Designing a minibinder against a CDI immunity protein

The starting design is a 63-residue minibinder, modelled against a CDI immunity protein domain-containing protein from Bacillota. The target sequence may represent just one domain of that protein.

Target: MALNEKNYELVNEFMEQVCRLASLNSPRLFIDALKGFTLDKGIGGDGWWVTTEFFEAATMTESDIEYLGGRKFDGVVFDEAFNMSEPPTTLLSYQEFYDVLCEYVEKAIKDKDASFQDEAREYLHLFKGNHNLN

Starting design: MEKYRFKGYDLIVDPEKKTVIINGVEFSYDFVDGDLILQRTSSKNKSVSLKEAFLVFKEFLKQ

This is the structural model for those sequences.
């Protein structure tokens, strides 16, 4: 499976839904989601129709491998919330996920106050460090 | 915090912390425009999938 622009439909949908959280009257969920990413915590939304899960190939269980159709993978997997029959095919490395996340988050926070921007950027920085993306 | 048995699952729901534990796997939850959002509270123990958790907890909340 090639990780190119035509495989980004679910990724873009996920990123737009996460960034939409920053525009709510109480945008704490946006910061909570970013914090969760630094700790490899999968997230999904019923109205999003997309979920994410974070994997490290070295620690994948048999059921994790079965979920991915017999594959081991280091990175983030995007799945349709109601896909019960096929392995997900939208997979990003942690570096690819980080690059897209930064692009979307910076757009989402550009009009927010400085303390909100600083907190969001701190979690982006932690994500980069936690996954050794240098 | 309340304990329940539902459709073969053990659920522990804490509305104050907005967490649900399904067969020992913990998720935080919230609602956006009435739609359920779940996030894992740990990167470990994926024995209950996000899809499975949505199915169980949504059905539980309807009763």
């Amino acid at each position: 499976m090639a990780l190119n622009e035509k495989n980004y439909e679910l990724v873009n949908e996920f990123m737009e839904q996460v960034c939409r959280l920053a525009s709510l009257n109480s945008p704490r969920l946006f910061i909570d989601a970013l914090k969760g990413f630094t700790l490899d915590k999968g997230i999904g939304g019923d109205g999003w129709w997309v979920t994410t899960e974070f994997f490290e190939a070295a620690t994948m269980t048999e059921s994790d491998i079965e979920y991915l159709g017999g594959r081991k993978f280091d990175g983030v997997v995007f799945d349709e919330a109601f896909n019960m029959s096929e392995p997900p095919t939208t997979l990003l490395s942690y570096q690819e996920f980080y690059d897209v996340l930064c692009e979307y988050v910076e757009k989402a926070i550009k009009d927010k106050d400085a303390s909100f921007q600083d907190e969001a950027r701190e979690y982006l920085h932690l994500f980069k460090g936690n996954h050794n993306l240098n | 915090m309340e304990k329940y048995r539902f459709k073969g699952y053990d659920l522990i729901v804490d509305p104050e912390k907005k967490t649900v534990i399904i067969n020992g796997v913990e998720f935080s939850y919230d609602f956006v425009d009435g739609d359920l959002i779940l996030q894992r509270t740990s990167s470990k123990n994926k024995s209950v999938s996000l899809k499975e958790a949505f199915l169980v907890f949504k059905e539980f909340l309807k009763q």

The binder's fifth strand lies alongside a target strand, with its Leu36, Leu38 and Arg40 making backbone hydrogen bonds to the target's Asp46, Gly44 and Gly42, respectively. A loop then leads into the binder's helix, where Leu50 and Phe54 cover the same glycine-rich stretch of the target. The binder's Arg40, Lys51 and Lys58 form salt bridges with the target's Glu53, Asp79 and Asp46.

All structures and binding outcomes here are computed, and none has been checked by experiment. Each design adds substitutions to the running best, initially the starting design, and is compared with it. Substitutions always refer to the binder.

What does D35Q+S43P do to the starting design? Predicted binding is much weaker. Originally, the binder's Asp35 rests against the target's Gly47, near the like-charged Asp46, and binder Ser43 touches target Asp40. The new design cannot be placed reliably on the target, so its contacts are unknown and neither substitution can be singled out.

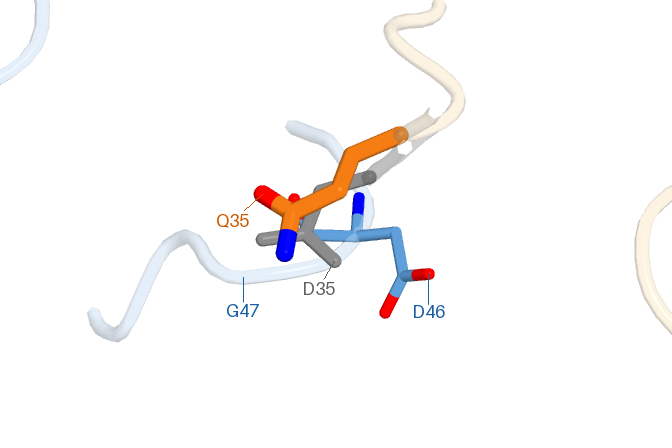
D35Q near the target's Asp46 and Gly47, with the old side chain in gray, the new one in orange and target residues in blue. Here and below, any dashes link polar atoms that lie close in one sampled model; the text goes by what most predictions agree on, which may be fewer bonds.

How does S43T fare? The predicted effect is negative. Threonine touches the target's Asp40 just as serine does, but binder Lys46 no longer packs against target Glu53 and Phe55. The branched side chain may shift the loop that holds both binder residues.

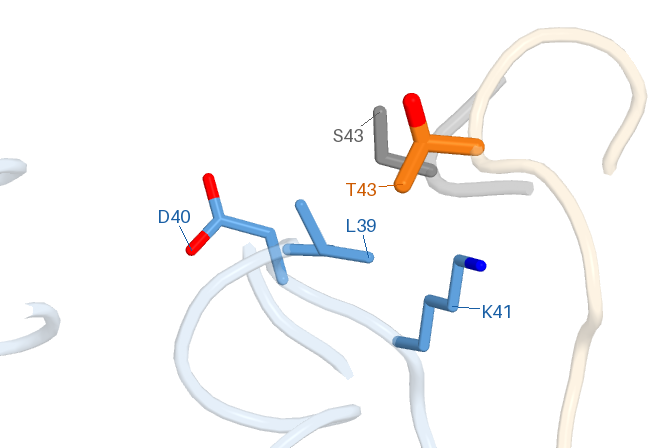
S43T with the target's Leu39, Asp40 and Lys41.

What comes of D30M+Q39L? This design is expected to be a much weaker binder. Before the change, binder Asp30 contacts target Leu29, while binder Gln39 lies against target Lys41 and Ile43 and hydrogen-bonds to the Lys41 backbone. Leucine's side chain cannot make that bond, but with no dependable model of the complex, the cause remains open.

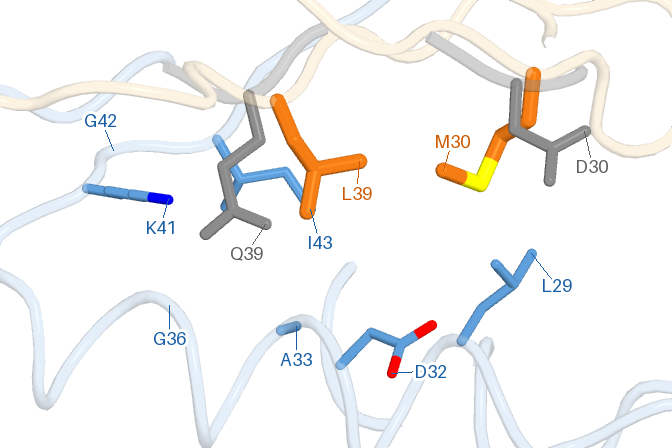
D30M+Q39L among target residues including Leu29, Lys41 and Ile43.

What happens with S43H? Predicted binding becomes much weaker. A ring replaces the small serine that touches the target's Asp40, and the binder's placement becomes uncertain. This loop position is evidently sensitive in the starting design, though there are no reliable contacts to show why.

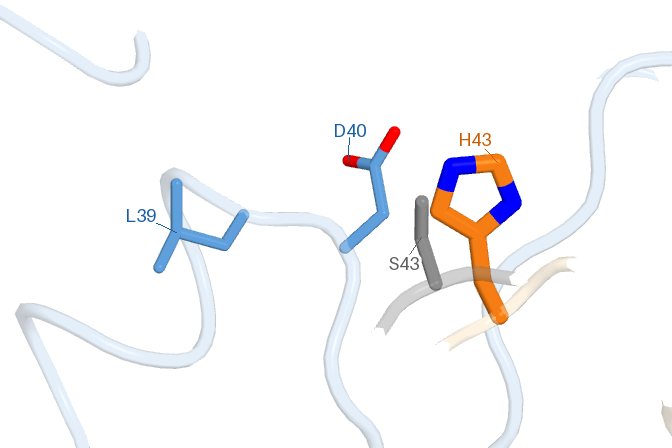
S43H beside the target's Leu39 and Asp40.

What is the effect of K46H+F54I? The predicted effect is positive, and this design becomes the running best. Binder His46 keeps lysine's packing on target Glu53 and Phe55, gives up a hydrogen bond to the target's Phe54 backbone, and gains hydrogen bonds to Glu53 and Asp64. Binder Ile54 still covers target Gly44, Gly45 and Asp46, although it no longer reaches Thr51.

Elsewhere, binder Lys44, Ser49 and Leu50 gain contacts with target Thr59, Tyr67 and Glu53, respectively, while binder Asp35 leaves target Gly47. A better-seated loop may explain the gain, but the credit belongs to the pair.

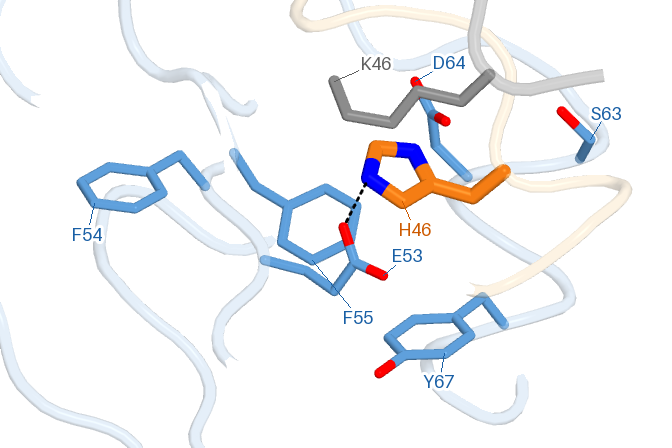
K46H with target residues including Glu53, Phe55, Asp64 and Tyr67.

Where does S43Y+K44N leave the design? Predicted binding is about the same, and the pair is not kept. The binder loses the contact from Ser43 to target Asp40 and the hydrogen bond from Lys44 to target Thr59, and both replacements only graze the surface. Those contacts seem dispensable here. Since tyrosine is tolerated in this setting, size alone cannot explain the earlier results at position 43.

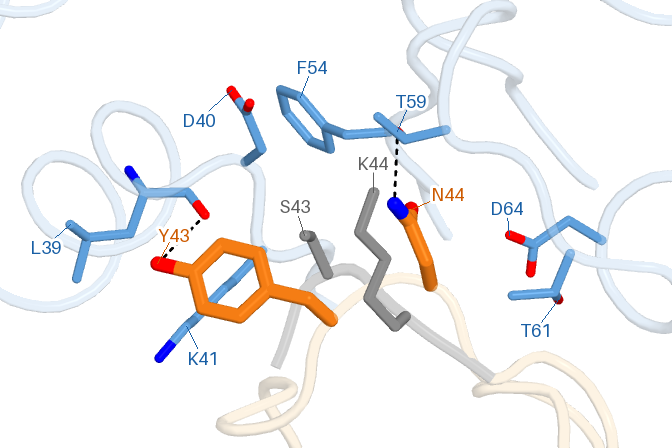
S43Y+K44N near target residues including Leu39, Lys41, Thr59 and Asp64.

What does D35R change? Predicted binding is stronger, and Arg35 joins the running best. The binder's aspartate had put a negative charge next to the target's Asp46, whereas arginine forms a salt bridge with it. As this is the only substitution, turning repulsion into attraction is the likely explanation.

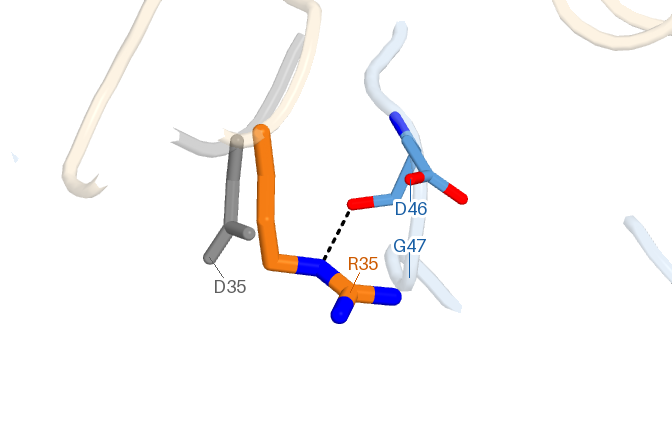
D35R beside the target's Asp46 and Gly47.

How does Q39M compare? The predicted effect is neutral, so glutamine stays. Methionine gives up the hydrogen bond and packing with target Lys41, keeps Ile43, and gains packing against Asp32 and Ala33 in a target helix. The new contacts of this long, flexible side chain plausibly make up for those lost.

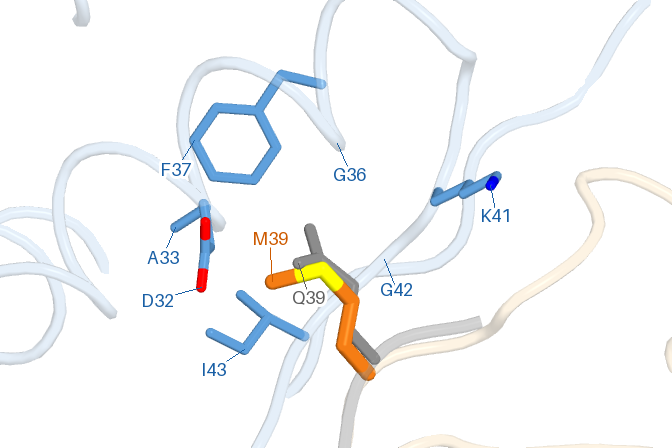
Q39M among target residues including Asp32, Ala33, Lys41 and Ile43.

What follows from L38S? The design is expected to be a weaker binder. The backbone hydrogen bond to target Gly44 survives, and binder Ile37 gains a contact with target Leu21, but binder Leu50 loses its packing on target Glu53. Leucine at 38 may help support the binder's helix against its strand, a job for which small, polar serine is poorly suited.

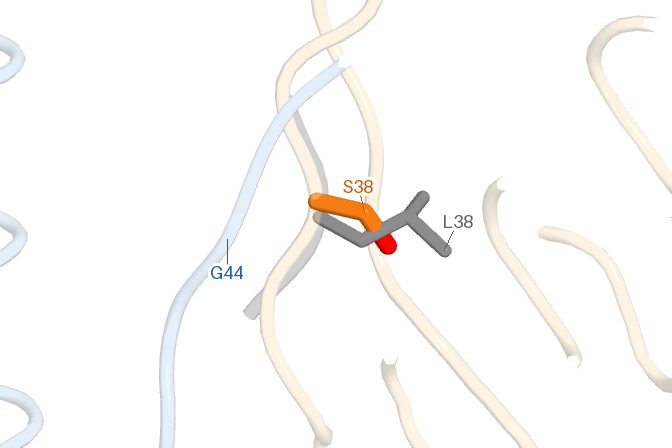
L38S with the target's Gly44.

And L50R? The predicted effect is strongly negative. Binder Leu50 sits against target Gly42, Ile43, Thr51 and Glu53, and with arginine there, no trustworthy arrangement of the complex emerges. A long, charged side chain probably fits badly in this closely packed spot, even with a glutamate nearby.

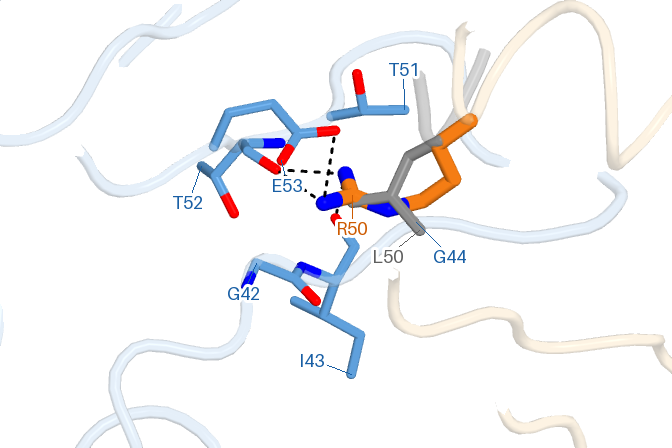
L50R among target residues including Gly42, Ile43, Thr51 and Glu53.

What does Q39K+K51R bring? Predicted binding is far weaker. Binder Lys39 forms a salt bridge with target Asp32 and keeps Ile43, but loses glutamine's contacts with Lys41. Binder Arg51 retains packing on target Asp79, Ala81 and Met84, yet loses lysine's salt bridge to Asp79 and hydrogen bond to the Asn83 backbone. Either substitution could be responsible, but keeping a charge clearly does not guarantee keeping its interactions.

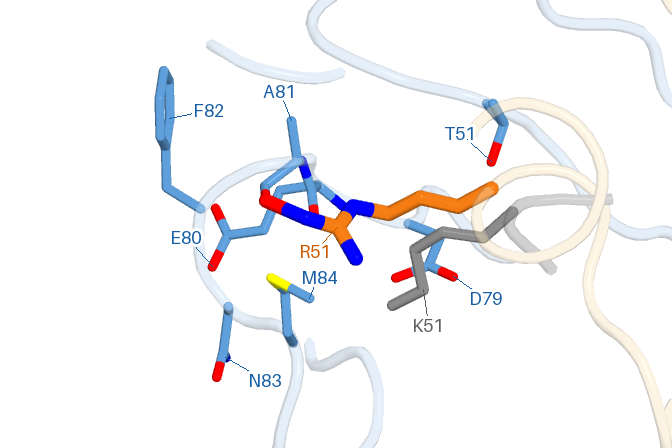
K51R with target residues including Asp79, Ala81, Asn83 and Met84.

How does K18E+R40E turn out? This is expected to be a far weaker binder. Replacing binder Lys18 removes a like charge near target Arg28, but the glutamate finds no stable partner. Binder Glu40 keeps the backbone bond to target Gly42 while turning the salt bridge with Glu53 into a repulsion. Binder Gln39 and Ser43 also lose their hold on target Lys41 and Asp40. The reversal at position 40 is the likelier cause, although it is not tested alone.

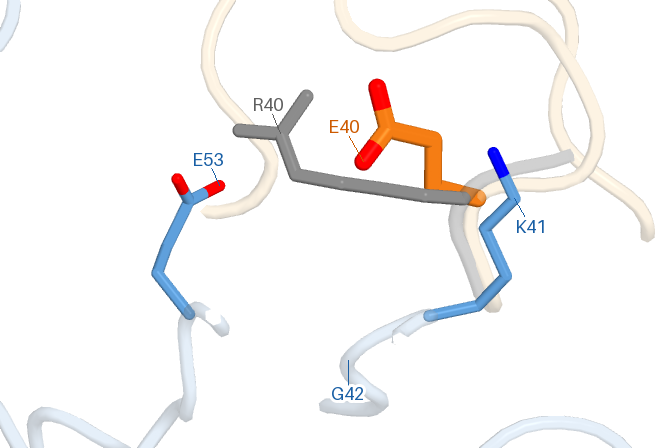
R40E with the target's Lys41, Gly42 and Glu53.

What about K44R+I54T? The effect on predicted binding is large and negative. Binder Lys44 only brushes the target in the running best, and arginine does likewise. Binder Ile54 covers target Gly44, Gly45 and Asp46, whereas threonine reaches only Gly45, and binder Gln39 and Lys51 each lose a contact too. Glycines leave the backbone exposed to packing, so a smaller, more polar cover is a plausible source of the loss.

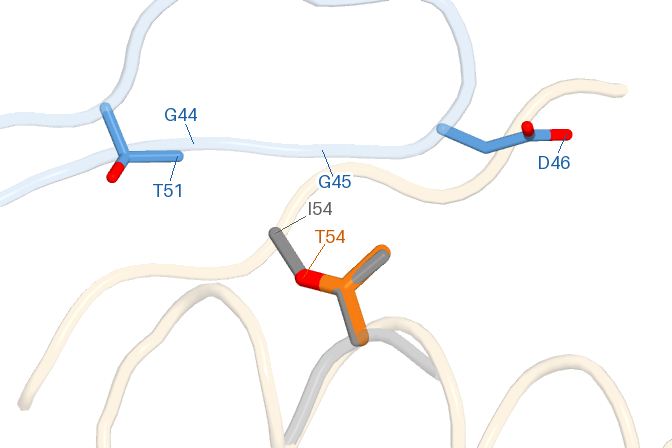
I54T with the target's Gly44, Gly45, Asp46 and Thr51.

What results from H46M+L50V? The design is expected to be a stronger binder and takes over as the running best. Binder His46 by now only packs on target Glu53, Phe55 and Asp64, and methionine keeps these contacts while extending to Tyr67. Binder Val50 preserves leucine's contacts with a smaller side chain.

Nearby, binder Gln39 and Ser42 gain hydrogen bonds to target Ala33 and Lys41, and binder Lys44 settles on target Phe55, while binder Ser43 leaves target Asp40. Methionine suits aromatic neighbours and valine may allow a closer fit, but their contributions cannot be separated.

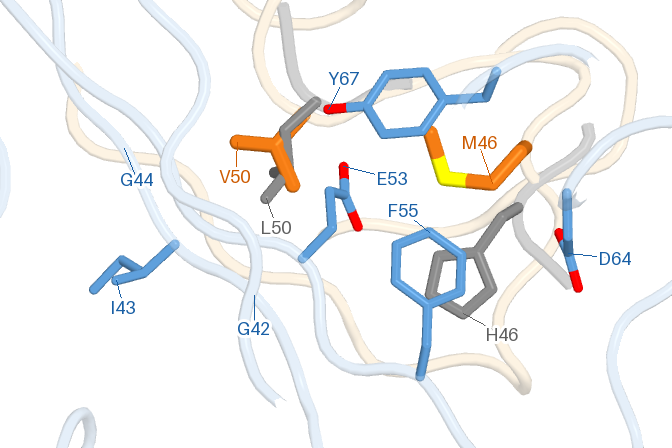
H46M+L50V with target residues including Ile43, Glu53, Phe55 and Tyr67.

How does the design respond to Q39Y+K44H? Predicted binding is weaker. Binder Tyr39 keeps only the packing on target Ile43, losing glutamine's hydrogen bonds to the Ala33 and Lys41 backbones. Binder Lys44 now lies on target Phe54 and Phe55 and forms a salt bridge with Asp64, whereas histidine hardly makes contact. Both losses may matter, and small gains elsewhere apparently do not offset them.

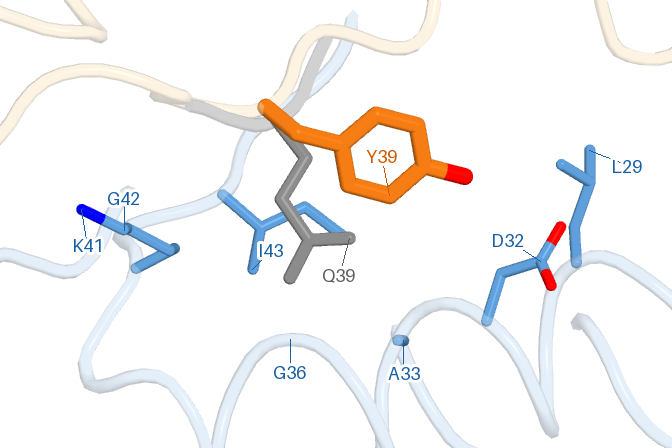
Q39Y near target residues including Ala33, Lys41 and Ile43.

What does L36R do? The predicted effect is negative. Binder Arg36 keeps the backbone bond to target Asp46 and adds a salt bridge to it, but binder Arg35 loses its own salt bridge and hydrogen bond to that residue. The neighbouring arginines appear to compete for one partner, so the added charge merely displaces an existing interaction.

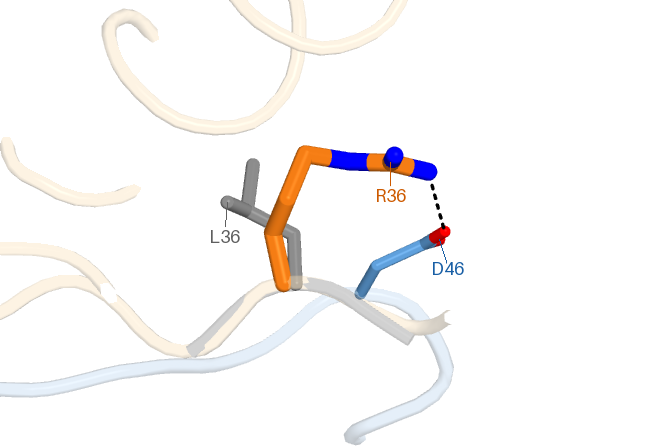
L36R beside the target's Asp46.

What is the outcome of Q39N? Predicted binding is much weaker. Asparagine still touches target Ile43 but makes neither of glutamine's hydrogen bonds, to Ala33 or Lys41. Binder Arg40 stops packing on target Lys41, and binder Lys44 loses target Phe55 and its Asp64 salt bridge, despite gains farther along the chain. The amide is the same but the side chain is one carbon shorter, suggesting that reach matters, as the tolerance of methionine also implies.

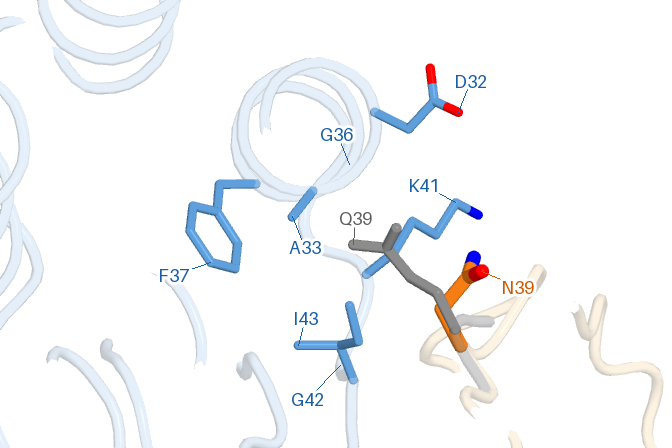
Q39N among target residues including Ala33, Lys41 and Ile43.

How does L36K+R40Y fare? The predicted effect is strongly negative. Binder Leu36 and Arg40 hold the two ends of the strand pairing, at target Asp46 and Gly42, and the altered design has no credible bound position. Tyrosine cannot replace the salt bridge to target Glu53, and lysine might compete with binder Arg35, but neither explanation can be confirmed.

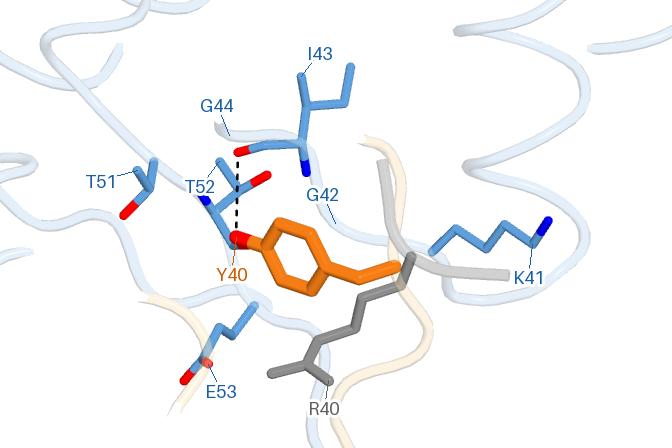
R40Y among target residues including Lys41, Gly42 and Glu53.

Which design is best overall? It is the one reached with H46M+L50V, which differs from the start by D35R+K46M+L50V+F54I. Its predicted binding is much stronger than that of the starting design, and its interface is modelled with confidence.

Final design: MEKYRFKGYDLIVDPEKKTVIINGVEFSYDFVDGRLILQRTSSKNMSVSVKEAILVFKEFLKQ

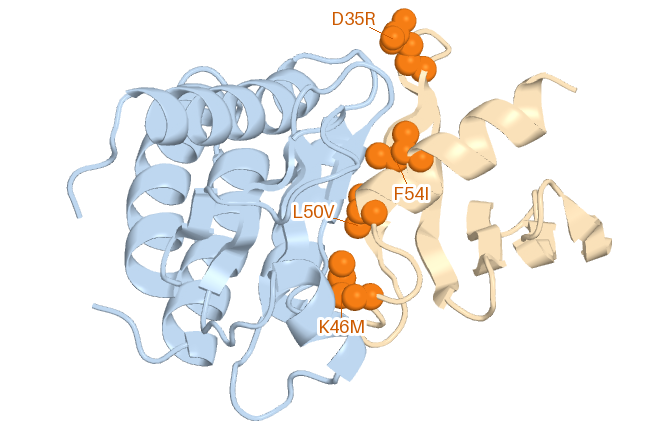
The whole final complex, with the target in pale blue, the binder in pale orange and the side chains that differ from the start as orange spheres.

What does this target want from a binder? The predictions favor a strand paired with the target's Gly42 to Asp46 through binder positions 36, 38 and 40, with leucine kept at 36 and 38 and Ile37 against target Ile43 and Trp48. They favor compact hydrophobic side chains at binder positions 50 and 54 over the glycine-rich stretch, and methionine at 46 against target Phe55 and Tyr67, although these arrived in paired substitutions. Binder position 39 suits a long, flexible, uncharged residue such as glutamine or methionine.

Around this core, the predictions favor positive charges with well-placed acidic partners: binder Arg35 and Lys58 with target Asp46, Arg40 with Glu53, Lys44 with Asp64, and Lys51 with Asp79. They disfavor acidic binder residues facing target Asp46 or Glu53, a competing arginine at binder position 36, arginine at 50, asparagine at 39, serine at 38 and probably threonine at 54. At binder position 43, no tested replacement improves on serine.